One arginine sits in the middle of a run of phenylalanines, and it is the most distinctive residue of this site: a single positive charge on an otherwise greasy edge strand. The target is an LppP/LprE family lipoprotein from Gordonia, and the binder is a 66-residue minibinder. Structures and outcomes alike come from computation on the modelled interface; nothing here is measured in an experiment.

Target sequence: MSRRRTRVLSFLAASAFLTSLAAAPAAAAPPGAQAAGTSVGGACLSVASSEVQRGLRQIGPPLGRNDLHWVLRAKSNDRTPWCPPLMWAAFDTSGGTGSSPVAVLLFRPGKYLGSAGKPTGFVSVTGSTPISVTITYKWLNPGDANANPTGGPVSSTYVGLWDSFFRFGELRPPGK

Starting binder sequence: MSSSYEASAAIFAEYEDEFLELMESGSPEEAVKIIAKLRKEHPPFDMDFEGGENSSLEELFEKFAR

Predicted starting complex, target first:
């Protein structure tokens, strides 16, 4: 009862007991503490959330075509309150093939951070950790069947720290 | 076959838990110092800042990398 703090406490260094409210400091520090912009229904990252929708609006429709839309392929599946500092969602082109654009969007709890490169075909998420996501690229060489790219694979890893991210590794050759 | 990517991934993996701890403690200057060290001392660790809206970490890195 909050009443109690005024009464008996004034004499017994009762203020020291109120320092026990500091029991929350460790929980207040976790990177996942502010998930509202990306979280719906206890999932750390929900496609319906305001920040995912903002990210999808920012990258625009696949190929710039309004008759196409992004379809979720896979995403980070963590739940509140234990959200990792870096979350990701990969989207396919509606009605597309392997050569159709794939978008990988990056988030921290509560905020869209940006796209992991330009949407291109033959993009896969091949690993992730609480602060990183690894993307593997393939591409068509002359003579390849559309479903059977022989270019690559090459990989890059994106690392998320607070509101920033950096990448190391390889990307598709220019023009592929 | 031991590509620049594989070398960079191995180096990053050694520091991953430390980065997570620095994020929990709110220590962006120390994180930037690690990144700068890795770029200087481990040539296979070739990284680029790619984004983040209002990326204060990239700005901080530019201050320390000088």
């Amino acid at each position: 009862m909050s009443r109690r703090r005024t009464r008996v406490l004034s004499f017994l260094a009762a203020s020291a007991f109120l320092t026990s409210l500091a029991a929350a400091p460790a929980a207040a520090a976790p990177p996942g503490a502010q998930a509202a912009g990306t979280s719906v229904g206890g999932a750390c990252l929900s496609v319906a959330s305001s920040e995912v929708q903002r990210g999808l609006r920012q990258i625009g429709p696949p190929l710039g075509r309004n008759d196409l839309h992004w379809v979720l392929r896979a995403k980070s599946n963590d739940r509140t309150p234990w959200c990792p500092p870096l979350m990701w969602a990969a989207f396919d082109t509606s009605g597309g093939t392997g050569s159709s654009p794939v978008a990988v969007l990056l988030f921290r709890p509560g905020k869209y951070l940006g796209s992991a490169g330009k949407p291109t075909g033959f993009v896969s998420v091949t690993g992730s950790t609480p602060i990183s996501v690894t993307i593997t690229y393939k591409w068509l060489n002359p003579g390849d069947a559309n479903a059977n790219p022989t270019g690559g694979p090459v990989s890059s890893t994106y690392v998320g720290l607070w509101d920033s991210f950096f990448r190391f590794g390889e990307l598709r050759p220019p023009g592929k | 076959m031991s590509s620049s990517y594989e070398a960079s991934a191995a180096i990053f993996a050694e520091y991953e838990d430390e980065f997570l701890e620095l994020m929990e403690s709110g220590s962006p200057e120390e994180a930037v110092k690690i990144i700068a060290k890795l770029r200087k001392e481990h040539p296979p660790f070739d990284m680029d800042f790619e984004g983040g809206e209002n990326s204060s970490l990239e700005e901080l890195f530019e201050k320390f990398a000088r």

The arginine is target R167, flanked by F165, F166 and F168. Around it lie more hydrophobic residues (I131, V159, L161, W162, P85) and a rim of threonines and serines. The starting binder meets this surface in three ways. Its first helix lays F12, F19, L20 and M23 along the hydrophobic patch, with E16 hydrogen-bonded to target T129. Its second helix brings A31 to W162 and I35 to F166. Between the second and third helices, a short strand, D48 to G51, runs beside the target's F165–R167 stretch, where D48 and E50 both form salt bridges with R167. This design is the first baseline. Each mutant below is compared with the baseline of the moment, and a mutant that outperforms it becomes the next one.

The first mutant carries E16F and M23L, both on the first helix, and it underperforms in silico by a wide margin. In the baseline, E16 hydrogen-bonds to target T129 and also rests against I131, while M23 spans P85, L161 and W162. The new F16 touches P85, I131 and L161 instead, and L23 keeps only W162. The whole pose shifts, and Y5 loses its hydrogen bond to T157. A likely reason is that a phenylalanine cannot replace the polar partnership E16 has with T129, though the two mutations are not separated. The baseline stays.

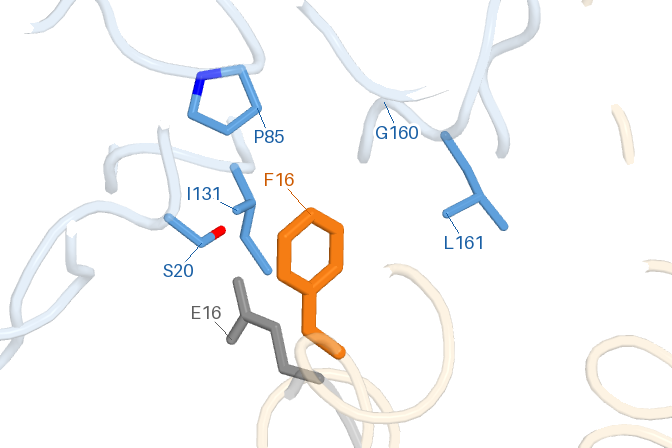
Close-up of E16F near target residues P85, I131 and L161, with the old side chain in gray, the new one in orange and the target's residues in blue; the old binder is laid onto the new pose. Each close-up shows one of several predicted models, with close polar atoms joined by dashes; the text follows the consensus of the predictions, so the two can differ.

Next come F12I and F19L, again on the first helix, and this mutant outperforms in silico. F12 lies over I131, S132, V159 and F168; the smaller I12 keeps V159 and F168, lets go of the other two and meets T157. At position 19, the contact moves from L161 to I131. Y5 also relocates, leaving S155, S156 and T157 for T136, P153 and V154. Perhaps the smaller side chains let the helix settle more comfortably against the strands, but the pair arrives together, so neither mutation can claim the gain. Both are carried forward in the new baseline.

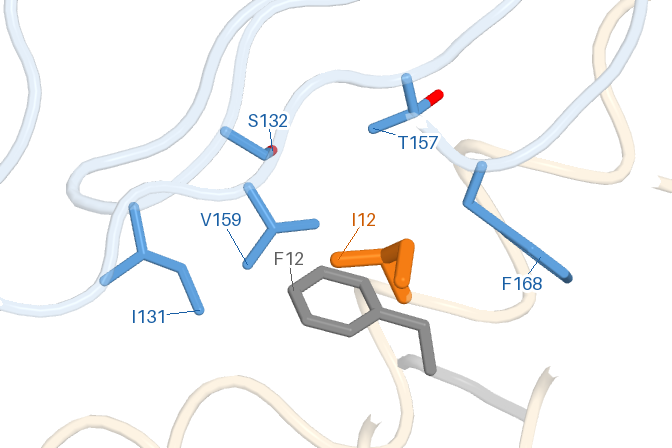
Close-up of F12I with target residues I131, S132, T157, V159 and F168.

F49P and S55G move the attention to the binder's strand and the start of its third helix. Together they underperform in silico. F49 sits against target S164 and F166, and P49 has no lasting contact at all. S55 hydrogen-bonds to S164, whereas G55, with no side chain to offer, only grazes S164 and D163. Proline is generally a poor fit within a strand, which may contribute, although the share of each mutation is unknown. The baseline is unchanged.

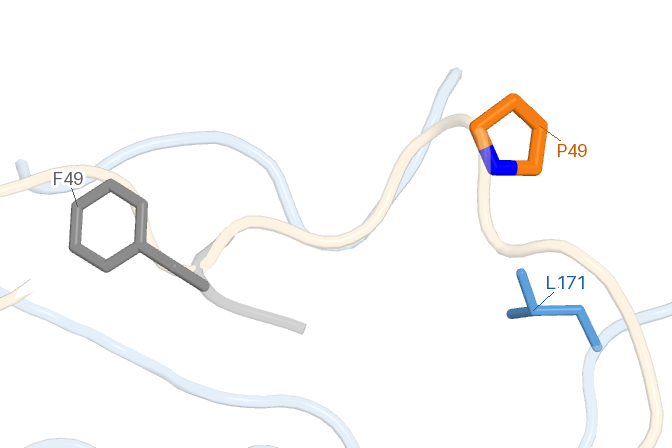
Close-up of F49P with target residue L171, the old binder laid onto the new pose.

The following mutant, D48E with E50V, performs on par with the baseline in silico. E48 keeps both the backbone pairing and the salt bridge with R167. V50 gives up its own salt bridge to R167 and its contact with Y158, but holds on to F165 through both its side chain and its backbone. One plausible reading is that valine's fit beside a phenylalanine makes up for the lost charge pair. Neither mutation is kept.

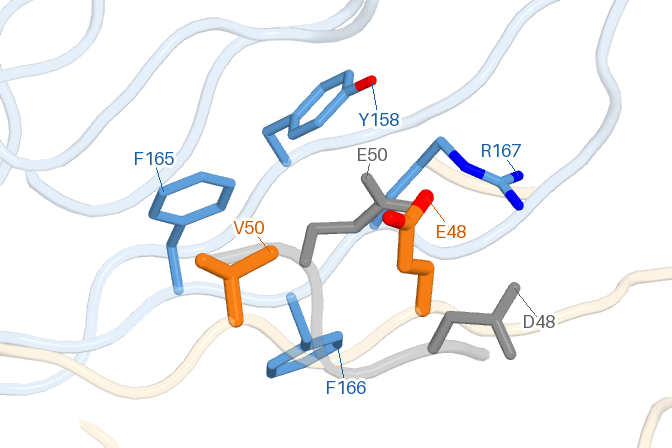
Close-up of E50V and D48E with target residues Y158, F165, F166 and R167.

L20I, on the first helix, also leaves predicted performance about level. L20 touches P85 and I131; I20 reaches only I131. Meanwhile L19 gains L161 and M23 gains I131. The two side chains are equally greasy and similar in size, which probably explains the small effect. The baseline keeps L20.

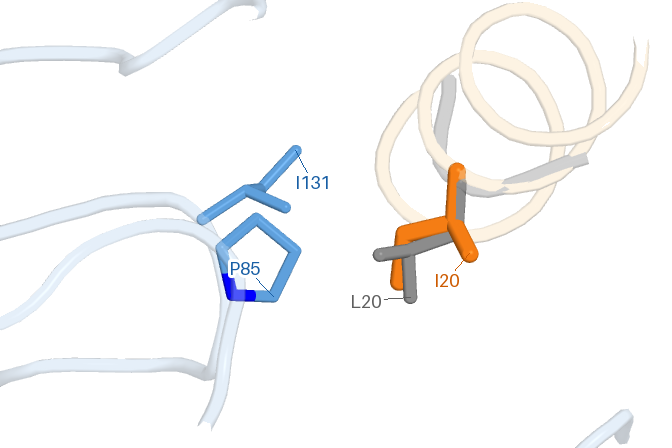
Close-up of L20I with target residues P85 and I131.

R39A removes a charge from the second helix, and in silico the mutant neither outperforms nor underperforms. R39 has no lasting contact with the target, and A39 does no more than brush F168. A few neighbors rearrange: M47 gains F166, while H42 loses F168. With no partner at this position, there is presumably little for the mutation to disturb. R39 remains.

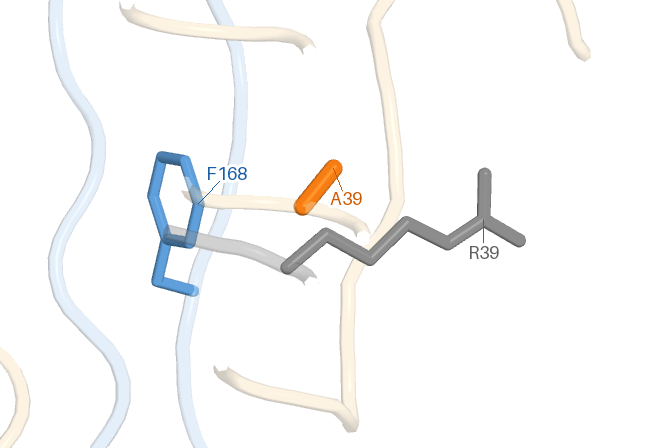
Close-up of R39A with target residue F168.

E50Q tests the strand's charge by itself, and again there is no clear difference in silico. E50 forms a salt bridge with R167 and also touches Y158 and F165. Q50, neutral but nearly the same size, loses R167 while keeping Y158, F165 and the backbone pairing with F165. This suggests that the salt bridge from position 50 contributes little to the predicted strength. E50 stays in the baseline.

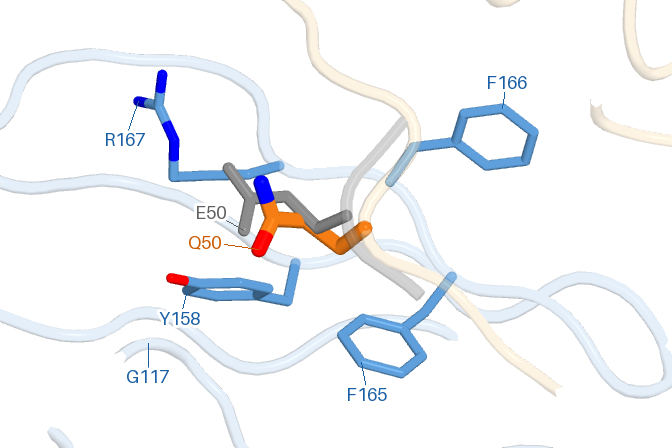
Close-up of E50Q with target residues Y158, F165, F166 and R167.

With L19R and F61I, the mutant underperforms in silico by a large margin. In the baseline, L19 lies against I131 on the first helix and F61 against F166 on the third. The model gives no trustworthy pose for this mutant, so its new contacts cannot be read. Placing a positive charge where leucine met a hydrophobic isoleucine is a reasonable suspect, but F61I changes at the same time and may share the blame. Neither is carried forward.

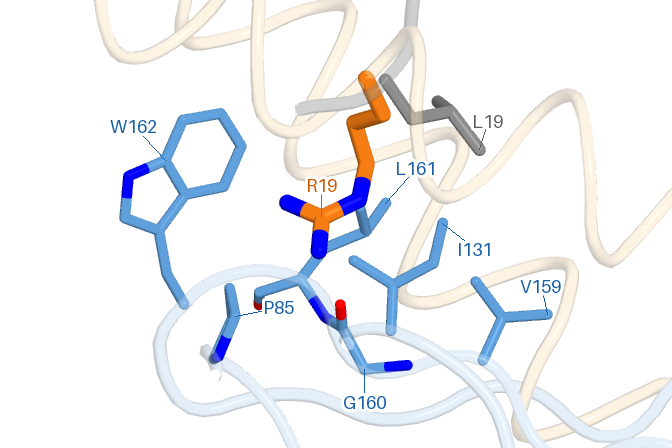
Close-up of L19R with target residues P85, I131, V159, G160, L161 and W162, the variant laid onto the earlier design's pose.

I35L is a subtle swap on the second helix, and it outperforms in silico. Before and after, the residue touches the same two target residues, L161 and F166. The differences appear elsewhere: the S8 side chain now hydrogen-bonds to the backbone of F168, and E53 reaches K111. The direct contacts of position 35 do not explain the gain; a slightly different side-chain shape may simply fit better. L35 joins the baseline.

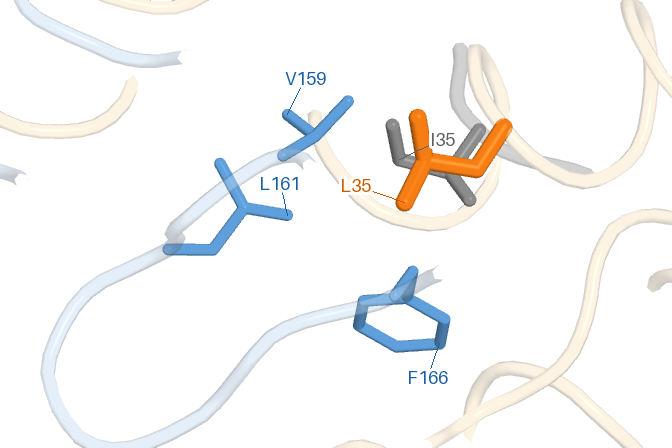
Close-up of I35L with target residues V159, L161 and F166.

D48K comes together with E50V, and this mutant outperforms the baseline in silico. K48 keeps the backbone pairing with R167 but gives up D48's salt bridge. V50 loses the other salt bridge, yet lies against Y158, F165, F166 and R167 and keeps its backbone pairing with F165. Farther away, the E16 side chain gains a hydrogen bond to the backbone of I131, L20 reaches P130, and F45 takes over the backbone pairing with G169 from D46. Valine's hydrophobic character suits the phenylalanines, but the contacts do not explain why a lysine beside an arginine should be tolerated, since like charges repel. The earlier pairing of E50V with D48E was level, but on a different baseline, so the comparison does not isolate K48. Both mutations enter the baseline.

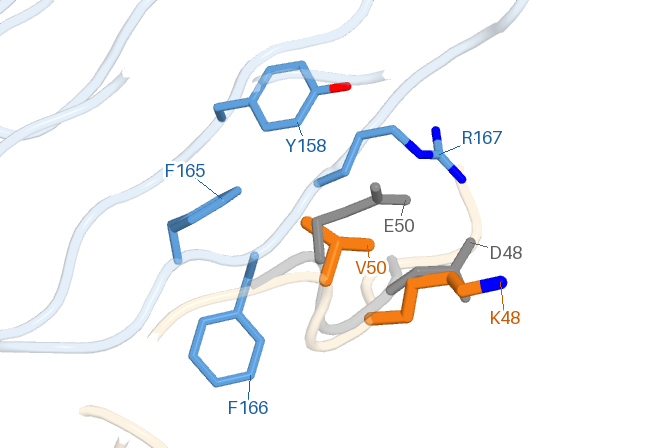
Close-up of E50V and D48K with target residues Y158, F165, F166 and R167.

E6P, in the loop before the first helix, performs about equally in silico. E6 only skims T126 and S155, while P6 rests on T134 and S155. In exchange, Y5 loses P153 and its backbone hydrogen bond to S155, and the S8 side chain loses its hydrogen bond to the backbone of T157. The new contacts and the lost ones may roughly cancel. E6 stays.

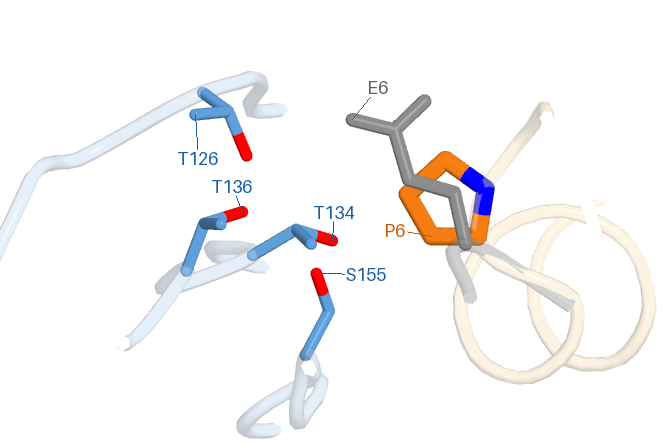
Close-up of E6P with target residues T126, T134, T136 and S155.

L38M and G51W, on the second helix and the strand, together underperform in silico. M38 keeps L38's contact with F168 and adds F166. W51 covers S164 and F166, but the backbone pairing that G51 makes with F165 is gone. E16 and S8 also lose side-chain hydrogen bonds to the target's backbone. The bulk of tryptophan in place of glycine probably disturbs the strand, though L38M cannot be cleared. The baseline holds.

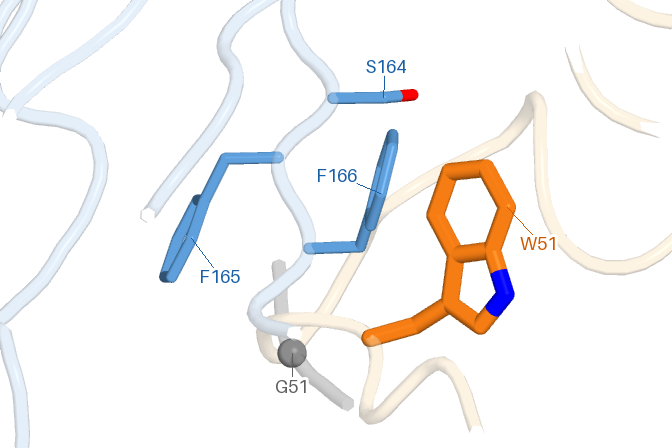
Close-up of G51W with target residues S164, F165 and F166, the old binder laid onto the new pose.

F49Y with N54D comes out level with the baseline in silico. Y49 touches S164 and F166 just as F49 does, and D54 keeps the backbone hydrogen bond to S164. Tyrosine retains the aromatic ring, which fits the unchanged contacts. The baseline keeps F49 and N54.

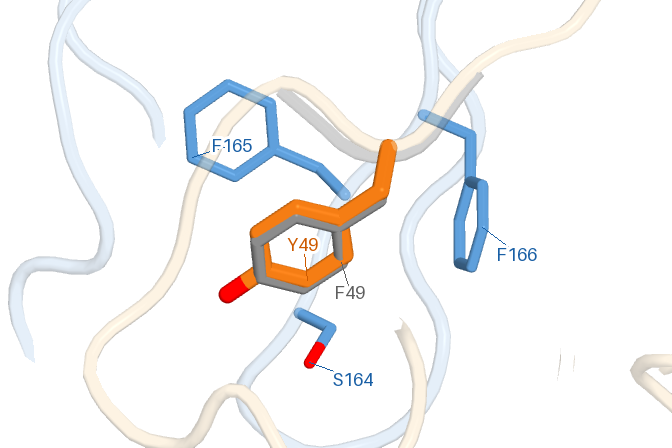
Close-up of F49Y with target residues S164, F165 and F166.

A31K and F49L come next, and the mutant underperforms in silico by a wide margin. A31 nestles against L161 and W162, and F49 against S164 and F166. No reliable pose emerges, so the replacement contacts are unknown. A charged lysine in alanine's hydrophobic spot is an unpromising match, but the loss of the aromatic ring at 49 could matter as well. Neither is adopted.

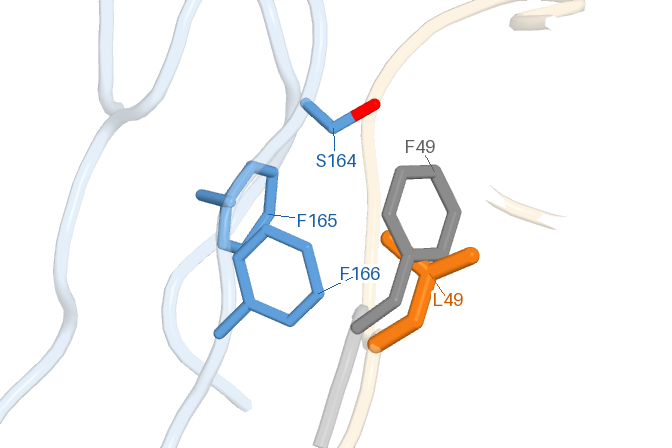
Close-up of F49L with target residues S164, F165 and F166.

G52H, in the loop after the strand, underperforms in silico on its own. G52 pairs backbone to backbone with L113, and H52 merely grazes that residue. S55 gains a hydrogen bond to S164, but E16 loses its bond to the backbone of I131, L20 loses P130 and A31 loses L161. Histidine's added bulk is the likely obstacle to the pairing. G52 remains.

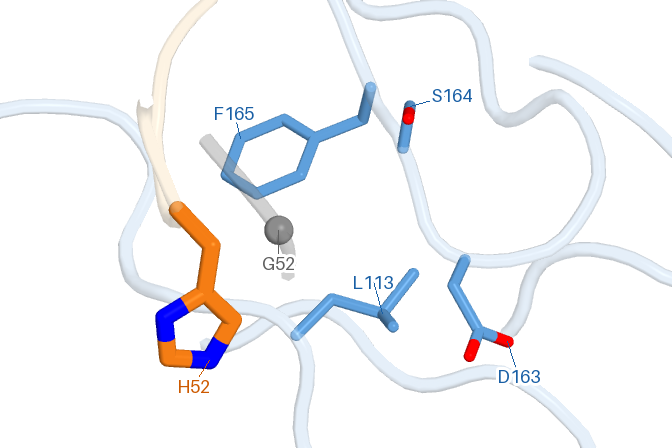
Close-up of G52H with target residues L113, D163, S164 and F165.

M47A and F49S trim two neighboring side chains, and the mutant underperforms in silico by a large margin. M47 covers F166 and F168, while A47 retains only F168. S49 keeps F166 but drops S164. S8 loses its side-chain hydrogen bonds to the backbones of T157 and F168, and I11 loses F168. Smaller side chains probably leave the phenylalanines less well covered, with no way to divide the loss between the two mutations. The baseline is not replaced.

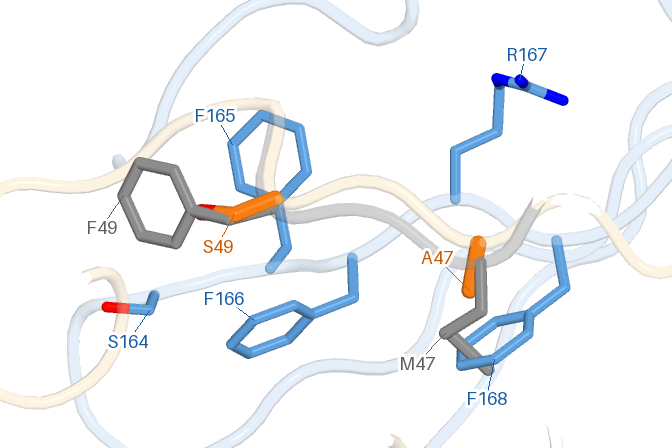
Close-up of M47A and F49S with target residues S164, F165, F166, R167 and F168.

The overall best is therefore the baseline that carries F12I, F19L, I35L, D48K and E50V, and it outperforms the starting design by a wide margin in silico.

Final binder sequence: MSSSYEASAAIIAEYEDELLELMESGSPEEAVKILAKLRKEHPPFDMKFVGGENSSLEELFEKFAR

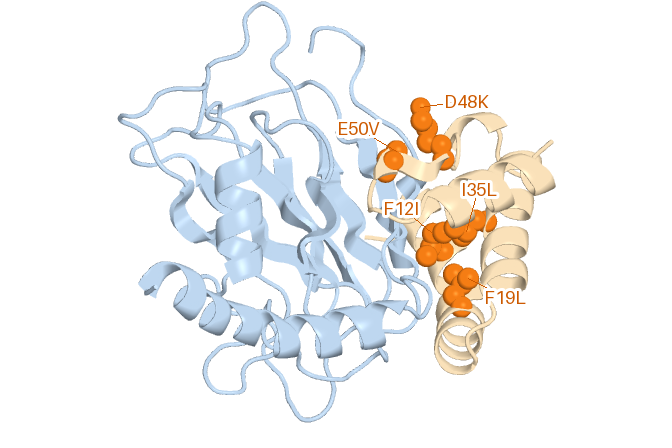
The whole final complex, with the target in pale blue, the binder in pale orange and the side chains that differ from the start as orange spheres.

What this target wants, as far as the predictions go, is a greasy helix face, a well-paired strand and a few well-placed polar contacts. On the first helix, they favor medium-sized aliphatic residues at 12 and 19, over V159, F168 and I131, with isoleucine and leucine about equal at 20. Glutamate at 16 suits T129, and replacing it accompanied a large loss. On the second helix, leucine at 35 is favored over isoleucine against L161 and F166, and small alanine at 31 fits beside W162.

On the strand, position 49 appears to want an aromatic ring: tyrosine held level, while proline, leucine and serine all appeared in losing pairs, each with a partner that may share the blame. Valine at 50 suits the phenylalanines, and the salt bridge to R167 from that position looks dispensable. Lysine at 48 is favored only in company with V50, so its own value is open. Glycine at 52 is best left alone, and probably at 51 too, because both pair with the target through their backbones. The things to avoid are charges buried against I131 or W162, bulk where glycine pairs, and trimming the side chains that cover F166, with the caution that most of these warnings come from mutations tested in pairs.